# Mutating a minibinder against NADH-quinone oxidoreductase subunit E

The target is bacterial NADH-quinone oxidoreductase subunit E.

Target sequence: MSDNALYIDEMMDQYPAKPESLIVILQEIQNKYGFISGDAMRLASEHVHVPLTQAYAVATFYQSFRLDPVGEHEIKVCLGTACHLKGGQRLVEDLERRLHVESGGTTEDMRFTLNTVNCVGACALAPVVSVDNQYHPNATAKKMEKVLKSLTDPSLEEMEGTGNA

Starting binder sequence: SSDDDSDEEKKEKKERKKLMKKVFDLHYDLFIQQVDNNGPSKKEARKLFKQHMAVIKLLMQDSDDDDFKEFEDEFEEAFEEYIKKR

Backbone model:
């Protein structure tokens, strides 16, 4: 039994072996690992006595659950109307090239996951990129390069207080 | 039935209610995140809410529990307030 399976089994013992426990178990798995693997889904469905296909249906109903591996750092590029018009798509394409992934994907070294999101009411700040839930307004390829480098060099992280001004 | 048994039953009931609230809160938070991210119309949001409540009812089939009915009513009220502002 892997170390991940052991942790999941111990965590699940805190919850009744009933279908009502499914959603909190899935959330705790995602909080711990960043996504819900096939093995984790199977363990959860067996514990709560829900068919595996139904457990997947529940998890996919809520778009907040991730069923694919998530990198250590999550990059979200806003493609809402204002951000799209101000070059958000071009920024996505630059990040895809730089990171060697397509949107929705995770780098091979598991360091970065690139996604796109809709953004509302932020026209003056467009284009906006979120890195680990920190917003970077007026984002450019050059500013994002500095941010990504700071995440790979701890000394740069200490110096970078306000993104790329 | 001794006093010790009665105390254990009360403690278990309180812990179950706490879990049930956590489950309801989580389901609602996940639903609201989905609605906020997708920006559906009021009609689409009501359809999604009906699906959301159907998922909860399927997973939480303790329909005779007063606590379940309390949380169900609470979340229906919360949704009506949310949708009224959209």
């Amino acid at each position: 039994m892997s170390d991940n399976a052991l942790y999941i089994d111990e965590m699940m013992d805190q919850y009744p072996a009933k279908p009502e426990s499914l959603i909190v178990i899935l959330q705790e798995i995602q909080n711990k690992y960043g996504f819900i693997s096939g093995d984790a889904m199977r363990l959860a469905s067996e514990h709560v006595h829900v068919p595996l296909t139904q457990a997947y249906a529940v998890a996919t109903f809520y778009q907040s659950f991730r069923l694919d591996p998530v990198g250590e750092h999550e990059i979200k590029v806003c493609l809402g109307t204002a951000c799209h018009l101000k070059g958000g798509q071009r920024l996505v394409e630059d990040l895809e090239r730089r990171l060697h992934v397509e949107s929705g994907g995770t780098t091979e070294d598991m360091r970065f996951t690139l996604n796109t999101v809709n953004c509302v009411g932020a026209c003056a700040l467009a284009p906006v990129v979120s890195v680990d839930n920190q917003y970077h307004p007026n984002a450019t390829a050059k500013k994002m390069e500095k941010v990504l480098k700071s995440l790979t060099d701890p000394s740069l992280e200490e110096m970078e207080g306000t993104g790329n001004a | 039935s001794s006093d010790d048994d009665s105390d254990e039953e009360k403690k278990e009931k309180k812990e179950r209610k706490k879990l049930m609230k956590k489950v309801f809160d989580l389901h609602y938070d996940l639903f609201i995140q989905q609605v906020d991210n997708n920006g559906p119309s009021k009609k689409e949001a009501r359809k999604l809410f009906k699906q959301h409540m159907a998922v909860i009812k399927l997973l939480m089939q303790d329909s005779d529990d007063d606590d379940f009915k309390e949380f169900e009513d609470e979340f229906e009220e919360a949704f009506e307030e949310y949708i009224k502002k959209r």

Every structure and binding outcome here comes from prediction rather than measurement.

## The helices and loop around target Pro16 and Glu20

The first design changes binder leucine 59 to phenylalanine and methionine 60 to leucine. Leu59 touches target Pro19 and Val58 and shares a backbone hydrogen bond with target Glu20, which Met60 also contacts. If these mutations are introduced, predicted binding weakens, and the starting binder remains the current lead. Phe59 lacks the hydrogen bond, and binder Val55 loses target Val58, perhaps because the ring crowds the site.

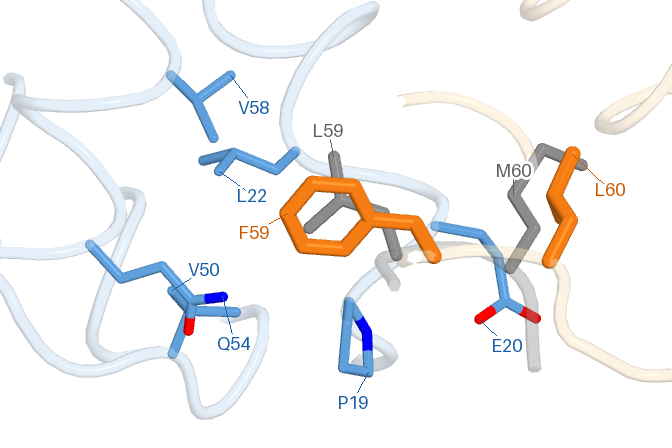
Leucine 59 to phenylalanine and methionine 60 to leucine, with old side chains gray, new ones orange, and target residues, including Pro19, Glu20 and Val58, blue. The close-ups each come from a single predicted structure, whose polar contacts are dashed; the text follows the consensus of the predictions, so the two can differ.

The next design changes leucine 26 to valine and serine 63 to valine. Leu26 lies against target Ile23, Val24 and Gln27, while Ser63, in a loop, has no steady partner. After these mutations, computed affinity is much higher, and this becomes the current lead. Val26 keeps target Ile23 and Gln27, and Val63 reaches target Glu20. Either a more compact fit or the added loop contact could be responsible.

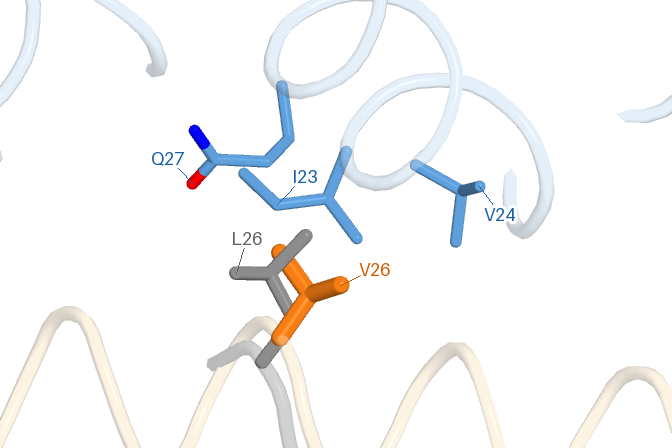
Leucine 26 to valine, beside target Ile23, Val24 and Gln27.

Leucine 19 to lysine is paired with aspartate 62 to glutamate. Leu19 rests on target Pro16, and Asp62 grazes target Pro19. It would seem that the pair leaves predicted affinity far lower. Neither new residue holds a contact, and binder Lys22 loses target Tyr15, Val24 and Glu28, suggesting that the leucine steadies this end of the first helix.

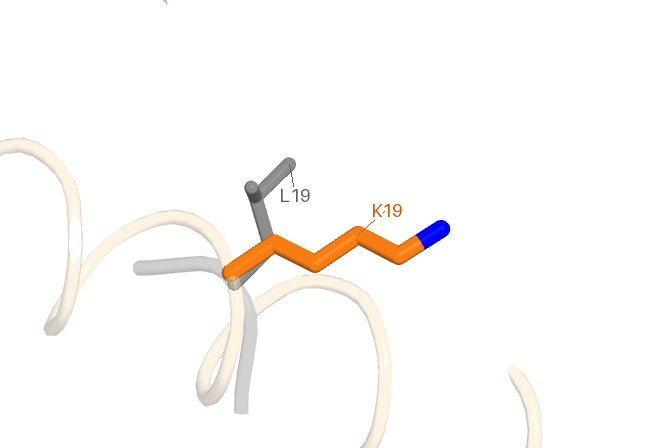
Leucine 19 to lysine, with the old binder laid onto the new pose and no target residue near enough to draw.

Another design changes leucine 19 to glycine and leucine 59 to isoleucine. Leu19 meets target Pro16; Leu59 meets target Leu22, Val58 and the Glu20 backbone. With these mutations, modelled binding weakens sharply. Ile59 retains only Val58, Gly19 has no stable contact, and binder Lys22 again loses its partners. That repetition supports an anchoring role for Leu19, although neither design isolates it.

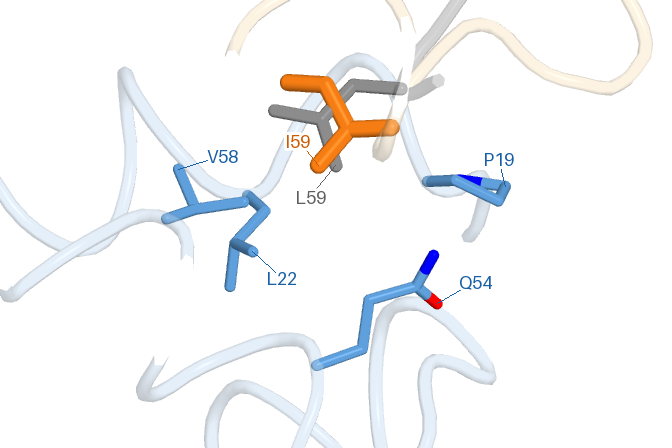
Leucine 59 to isoleucine, among target Pro19, Leu22, Gln54 and Val58.

## The face of the first helix

Leucine 30 to phenylalanine comes with glutamine 34 to lysine. Leu30 sits among target Ile23, Tyr62 and Phe65, and Gln34 hydrogen-bonds to the backbone of target Phe61 and Gln63. After both mutations, expected affinity is lower. Phe30 additionally reaches target Gln27 and Ser64, but Lys34 loses the Gln63 hydrogen bond. The wider contact may not repay that loss, or the ring may itself fit poorly.

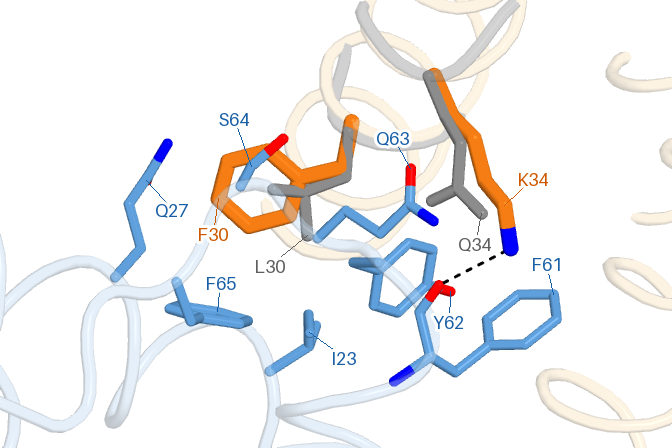
Leucine 30 to phenylalanine and glutamine 34 to lysine, with target Ile23, Gln27 and Phe61 through Phe65.

The following design changes valine 23 to lysine and valine 26 to serine. Val23 skims target Glu20, Ile23 and Val24, while Val26 contacts target Ile23 and Gln27. These mutations appear to leave computed affinity much lower. Lys23 forms a salt bridge with target Glu20, but Ser26 has no steady partner, and binder Leu19 and Lys22 both lose contacts. A new charge pair probably cannot replace the lost nonpolar packing.

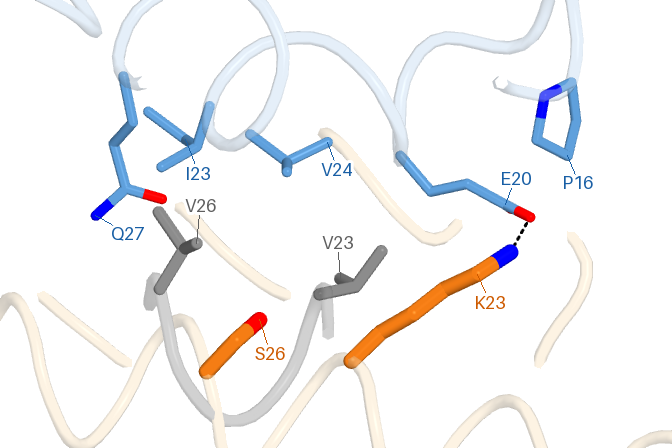
Valine 23 to lysine and valine 26 to serine, near target Glu20, Ile23, Val24 and Gln27.

Glutamine 33 to valine is combined with methionine 60 to isoleucine. Gln33 hydrogen-bonds to target Ser64, and Met60 now only brushes target Glu20. If both are introduced, binding is predicted to weaken. Ile60 stays peripheral, while the valine side chain cannot form a hydrogen bond, a plausible cause. Binder Leu58 also loses target Gln54.

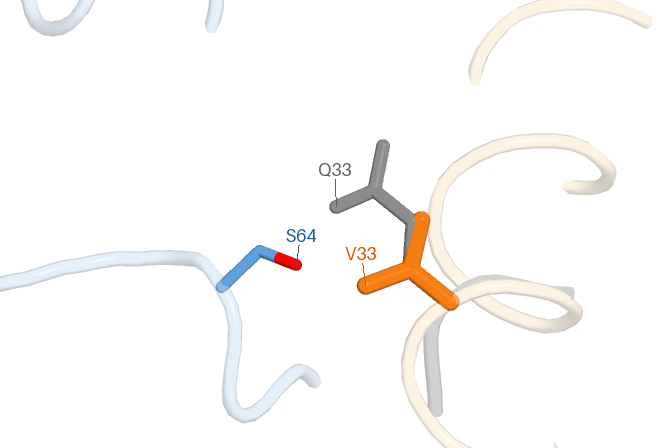
Glutamine 33 to valine, beside target Ser64.

Next come lysine 22 to serine and glutamine 33 to asparagine. Lys22 hydrogen-bonds to target Tyr15, touches target Val24 and forms a salt bridge with target Glu28; Gln33 bonds to target Ser64. After these mutations, modelled affinity is lower. Ser22 only grazes Val24, as Asn33 does Ser64. Both remain polar but seem too short for the original bonds, and serine also lacks the charge.

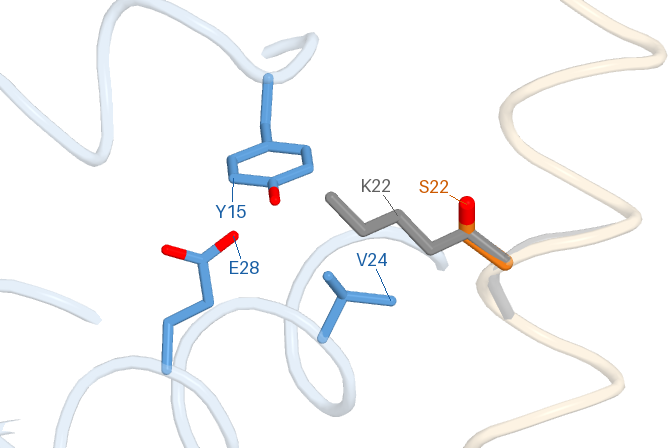
Lysine 22 to serine, with target Tyr15, Val24 and Glu28.

## Around target Phe61, Tyr62 and Gln63

Glutamine 34 to arginine accompanies leucine 48 to valine. Gln34 bonds to the backbone of target Phe61 and Gln63, and Leu48 lightly touches that same phenylalanine. It would seem that these mutations leave predicted affinity lower. Arg34 engages Phe61 but gives up Gln63, and Val48 makes no lasting contact. Glutamine's amide, both a donor and an acceptor, may bridge this backbone better than a side chain that only donates.

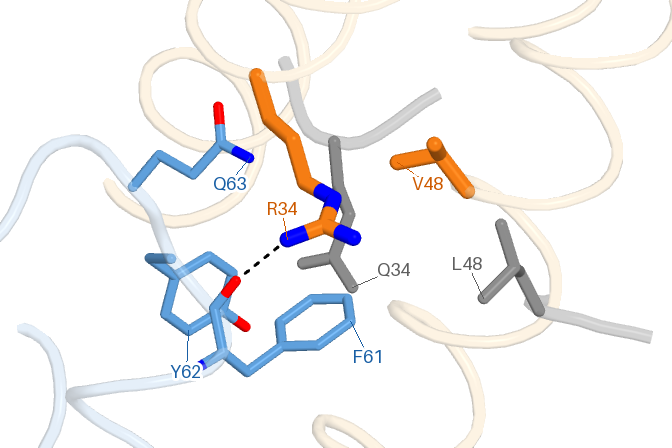
Glutamine 34 to arginine and leucine 48 to valine, around target Phe61, Tyr62 and Gln63.

The current lead, still the design that introduced Val26 and Val63, next receives methionine 20 to leucine and histidine 52 to aspartate. Met20 touches target Glu20; His52 lies against target Phe61 and Tyr62 and hydrogen-bonds to the latter. With these mutations, predicted binding improves, and both are carried forward in the current lead. Leu20 has no steady contact, Asp52 preserves the histidine's interactions, and binder His27 regains packing against target Tyr62. Aspartate may accept a stronger hydrogen bond from the tyrosine, though the two mutations cannot be separated.

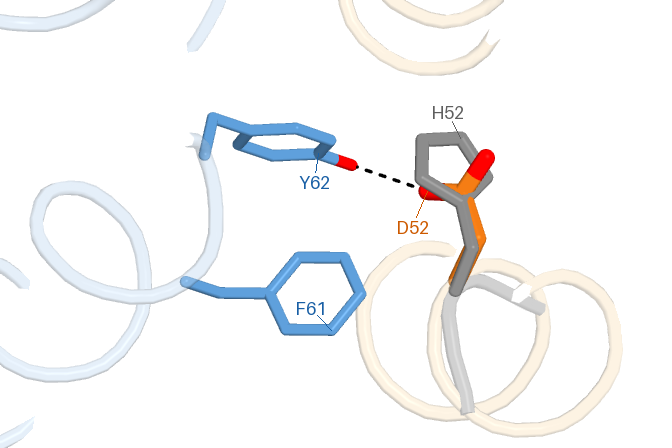
Histidine 52 to aspartate, beside target Phe61 and Tyr62.

Valine 23 to asparagine is then tried with glutamine 34 to phenylalanine. Val23 now contacts target Val24, and Gln34 still bridges target Phe61 and Gln63. After the mutations, computed affinity is lower. Asn23 gains a hydrogen bond to the backbone of target Glu20, whereas Phe34 merely rests against Gln63. Losing the glutamine's backbone bonds is again a likely cost.

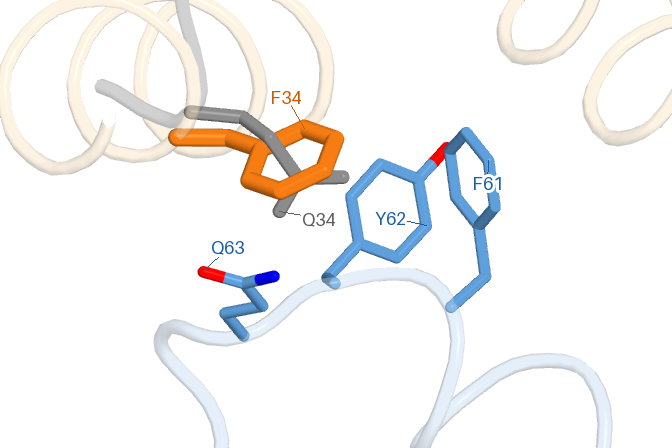
Glutamine 34 to phenylalanine, with target Phe61, Tyr62 and Gln63.

Another design combines glutamine 34 to arginine with leucine 59 to phenylalanine. Gln34 bonds to target Phe61 and Gln63, while Leu59 meets target Val58 and the Glu20 backbone. The combination appears to leave expected affinity lower. Phe59 keeps those contacts and adds target Leu22, Val50 and Gln54. Arg34, however, lies against target Phe61 and Tyr62 without backbone bonds, possibly displacing binder Asp52, which loses Tyr62. The salt bridge of binder Lys22 also disappears.

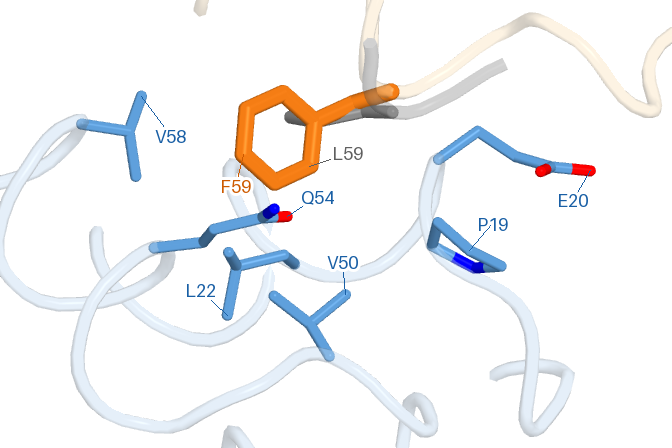
Leucine 59 to phenylalanine, among target residues including Leu22, Val50, Gln54 and Val58.

## The patch at target Ile23 and its flanks

Histidine 27 to tryptophan is paired with leucine 30 to methionine. Both original residues contact target Ile23 and Tyr62; His27 also hydrogen-bonds to the tyrosine, and Leu30 reaches target Phe65. If these mutations are introduced, modelled binding weakens greatly. The new residues keep the same partners, and although binder Val55 loses target Phe61, the contacts do not explain so large a drop.

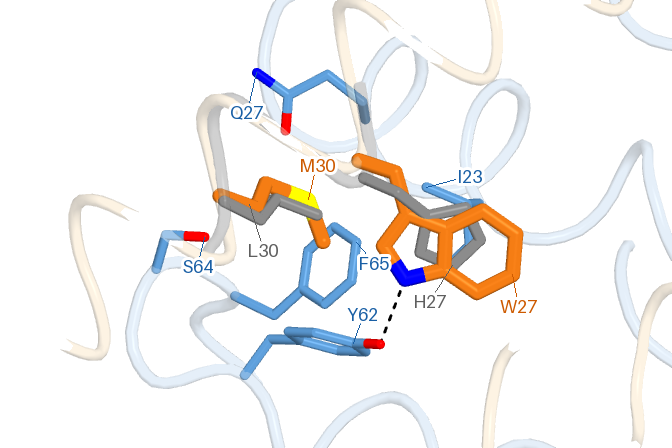
Histidine 27 to tryptophan and leucine 30 to methionine, near target Ile23, Tyr62 and Phe65.

The next design changes lysine 22 to phenylalanine and leucine 30 to arginine. Lys22 engages target Tyr15, Val24 and Glu28, and Leu30 target Ile23, Tyr62 and Phe65. After these mutations, predicted affinity is far lower. The binder cannot be placed reliably, so its contacts are unknown. Removing a salt bridge while pushing a charge into a hydrophobic patch is a plausible explanation.

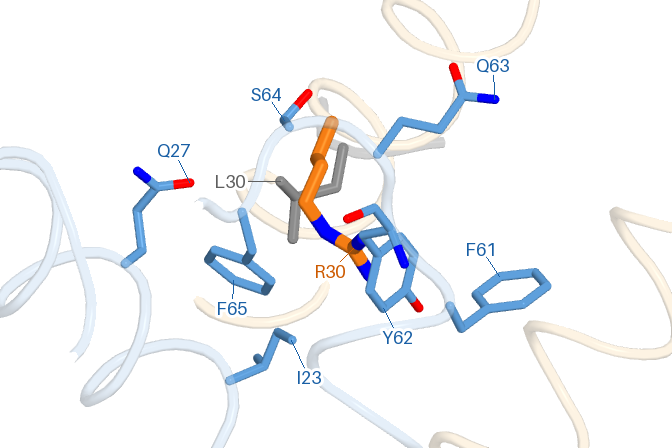
Leucine 30 to arginine, with the variant laid onto the earlier design's pose near target Ile23, Tyr62 and Phe65.

Lysine 22 to phenylalanine is also tried with valine 63 to histidine. Lys22 starts with the same partners, and Val63 touches target Glu20. It would seem that this pair leaves computed affinity much lower. Phe22 retains only target Val24, and His63 finds no steady partner. The lysine's lost polar bonds probably matter, and the loop contact may too.

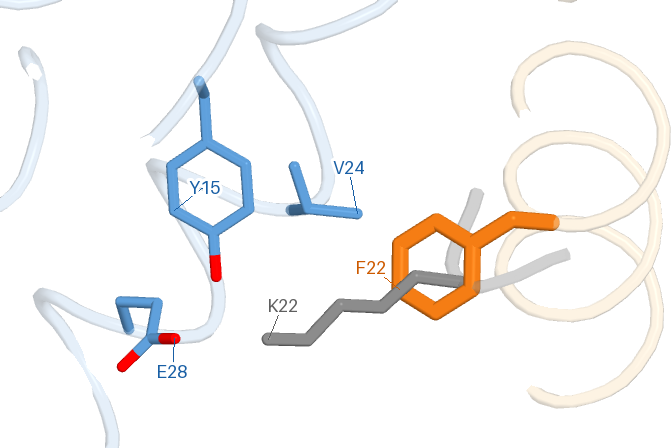
Lysine 22 to phenylalanine, with target Tyr15, Val24 and Glu28.

Histidine 27 to glutamate is combined with valine 63 to alanine. His27 contacts target Ile23 and Tyr62, and Val63 target Glu20. With these mutations, binding is expected to weaken. Glu27 keeps the histidine's partners and hydrogen bond, but Ala63 loses Glu20 and binder Leu30 loses target Ile23. The reduced packing may outweigh gains elsewhere, including a salt bridge from binder Arg16 to target Glu20.

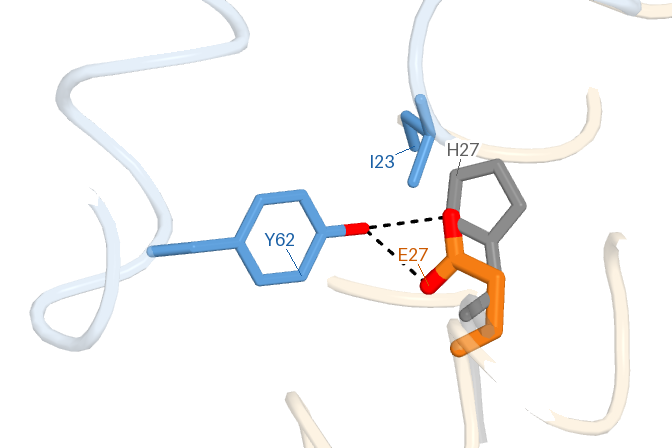
Histidine 27 to glutamate, beside target Ile23 and Tyr62.

## The interface as a whole

The best design overall carries methionine 20 to leucine, leucine 26 to valine, histidine 52 to aspartate and serine 63 to valine. Its interface is modelled with confidence, and its predicted binding is far better than that of the starting binder.

Final sequence: SSDDDSDEEKKEKKERKKLLKKVFDVHYDLFIQQVDNNGPSKKEARKLFKQDMAVIKLLMQDVDDDDFKEFEDEFEEAFEEYIKKR

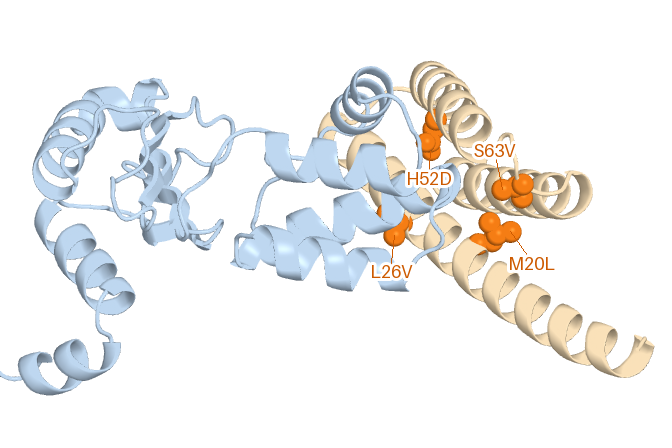
The whole final complex, with the target pale blue, the binder pale orange, and side chains that differ from the start as orange spheres.

Because the mutations come in pairs, preferences at single positions remain inferences. Along the binder's first helix, the predictions favor aliphatic side chains of modest size: Leu19 against target Tyr15 and Pro16, Val23 and Val26 around target Val24, and Leu30 among target Ile23, Tyr62 and Phe65. They also favor long polar residues at either end, with Lys22 reaching target Tyr15 and Glu28, Gln33 reaching target Ser64, and Gln34 bridging the backbone of target Phe61 and Gln63.

Target Tyr62 is best served, among the designs tried, by hydrogen bonds with binder His27 and Asp52. Near target Val58 and Glu20, the predictions favor binder Leu59 and Val63. They disfavor charged or polar replacements at the aliphatic positions, bulkier rings at binder positions 27, 30 and 59, and mutations that gain contacts at the expense of the established hydrogen bonds.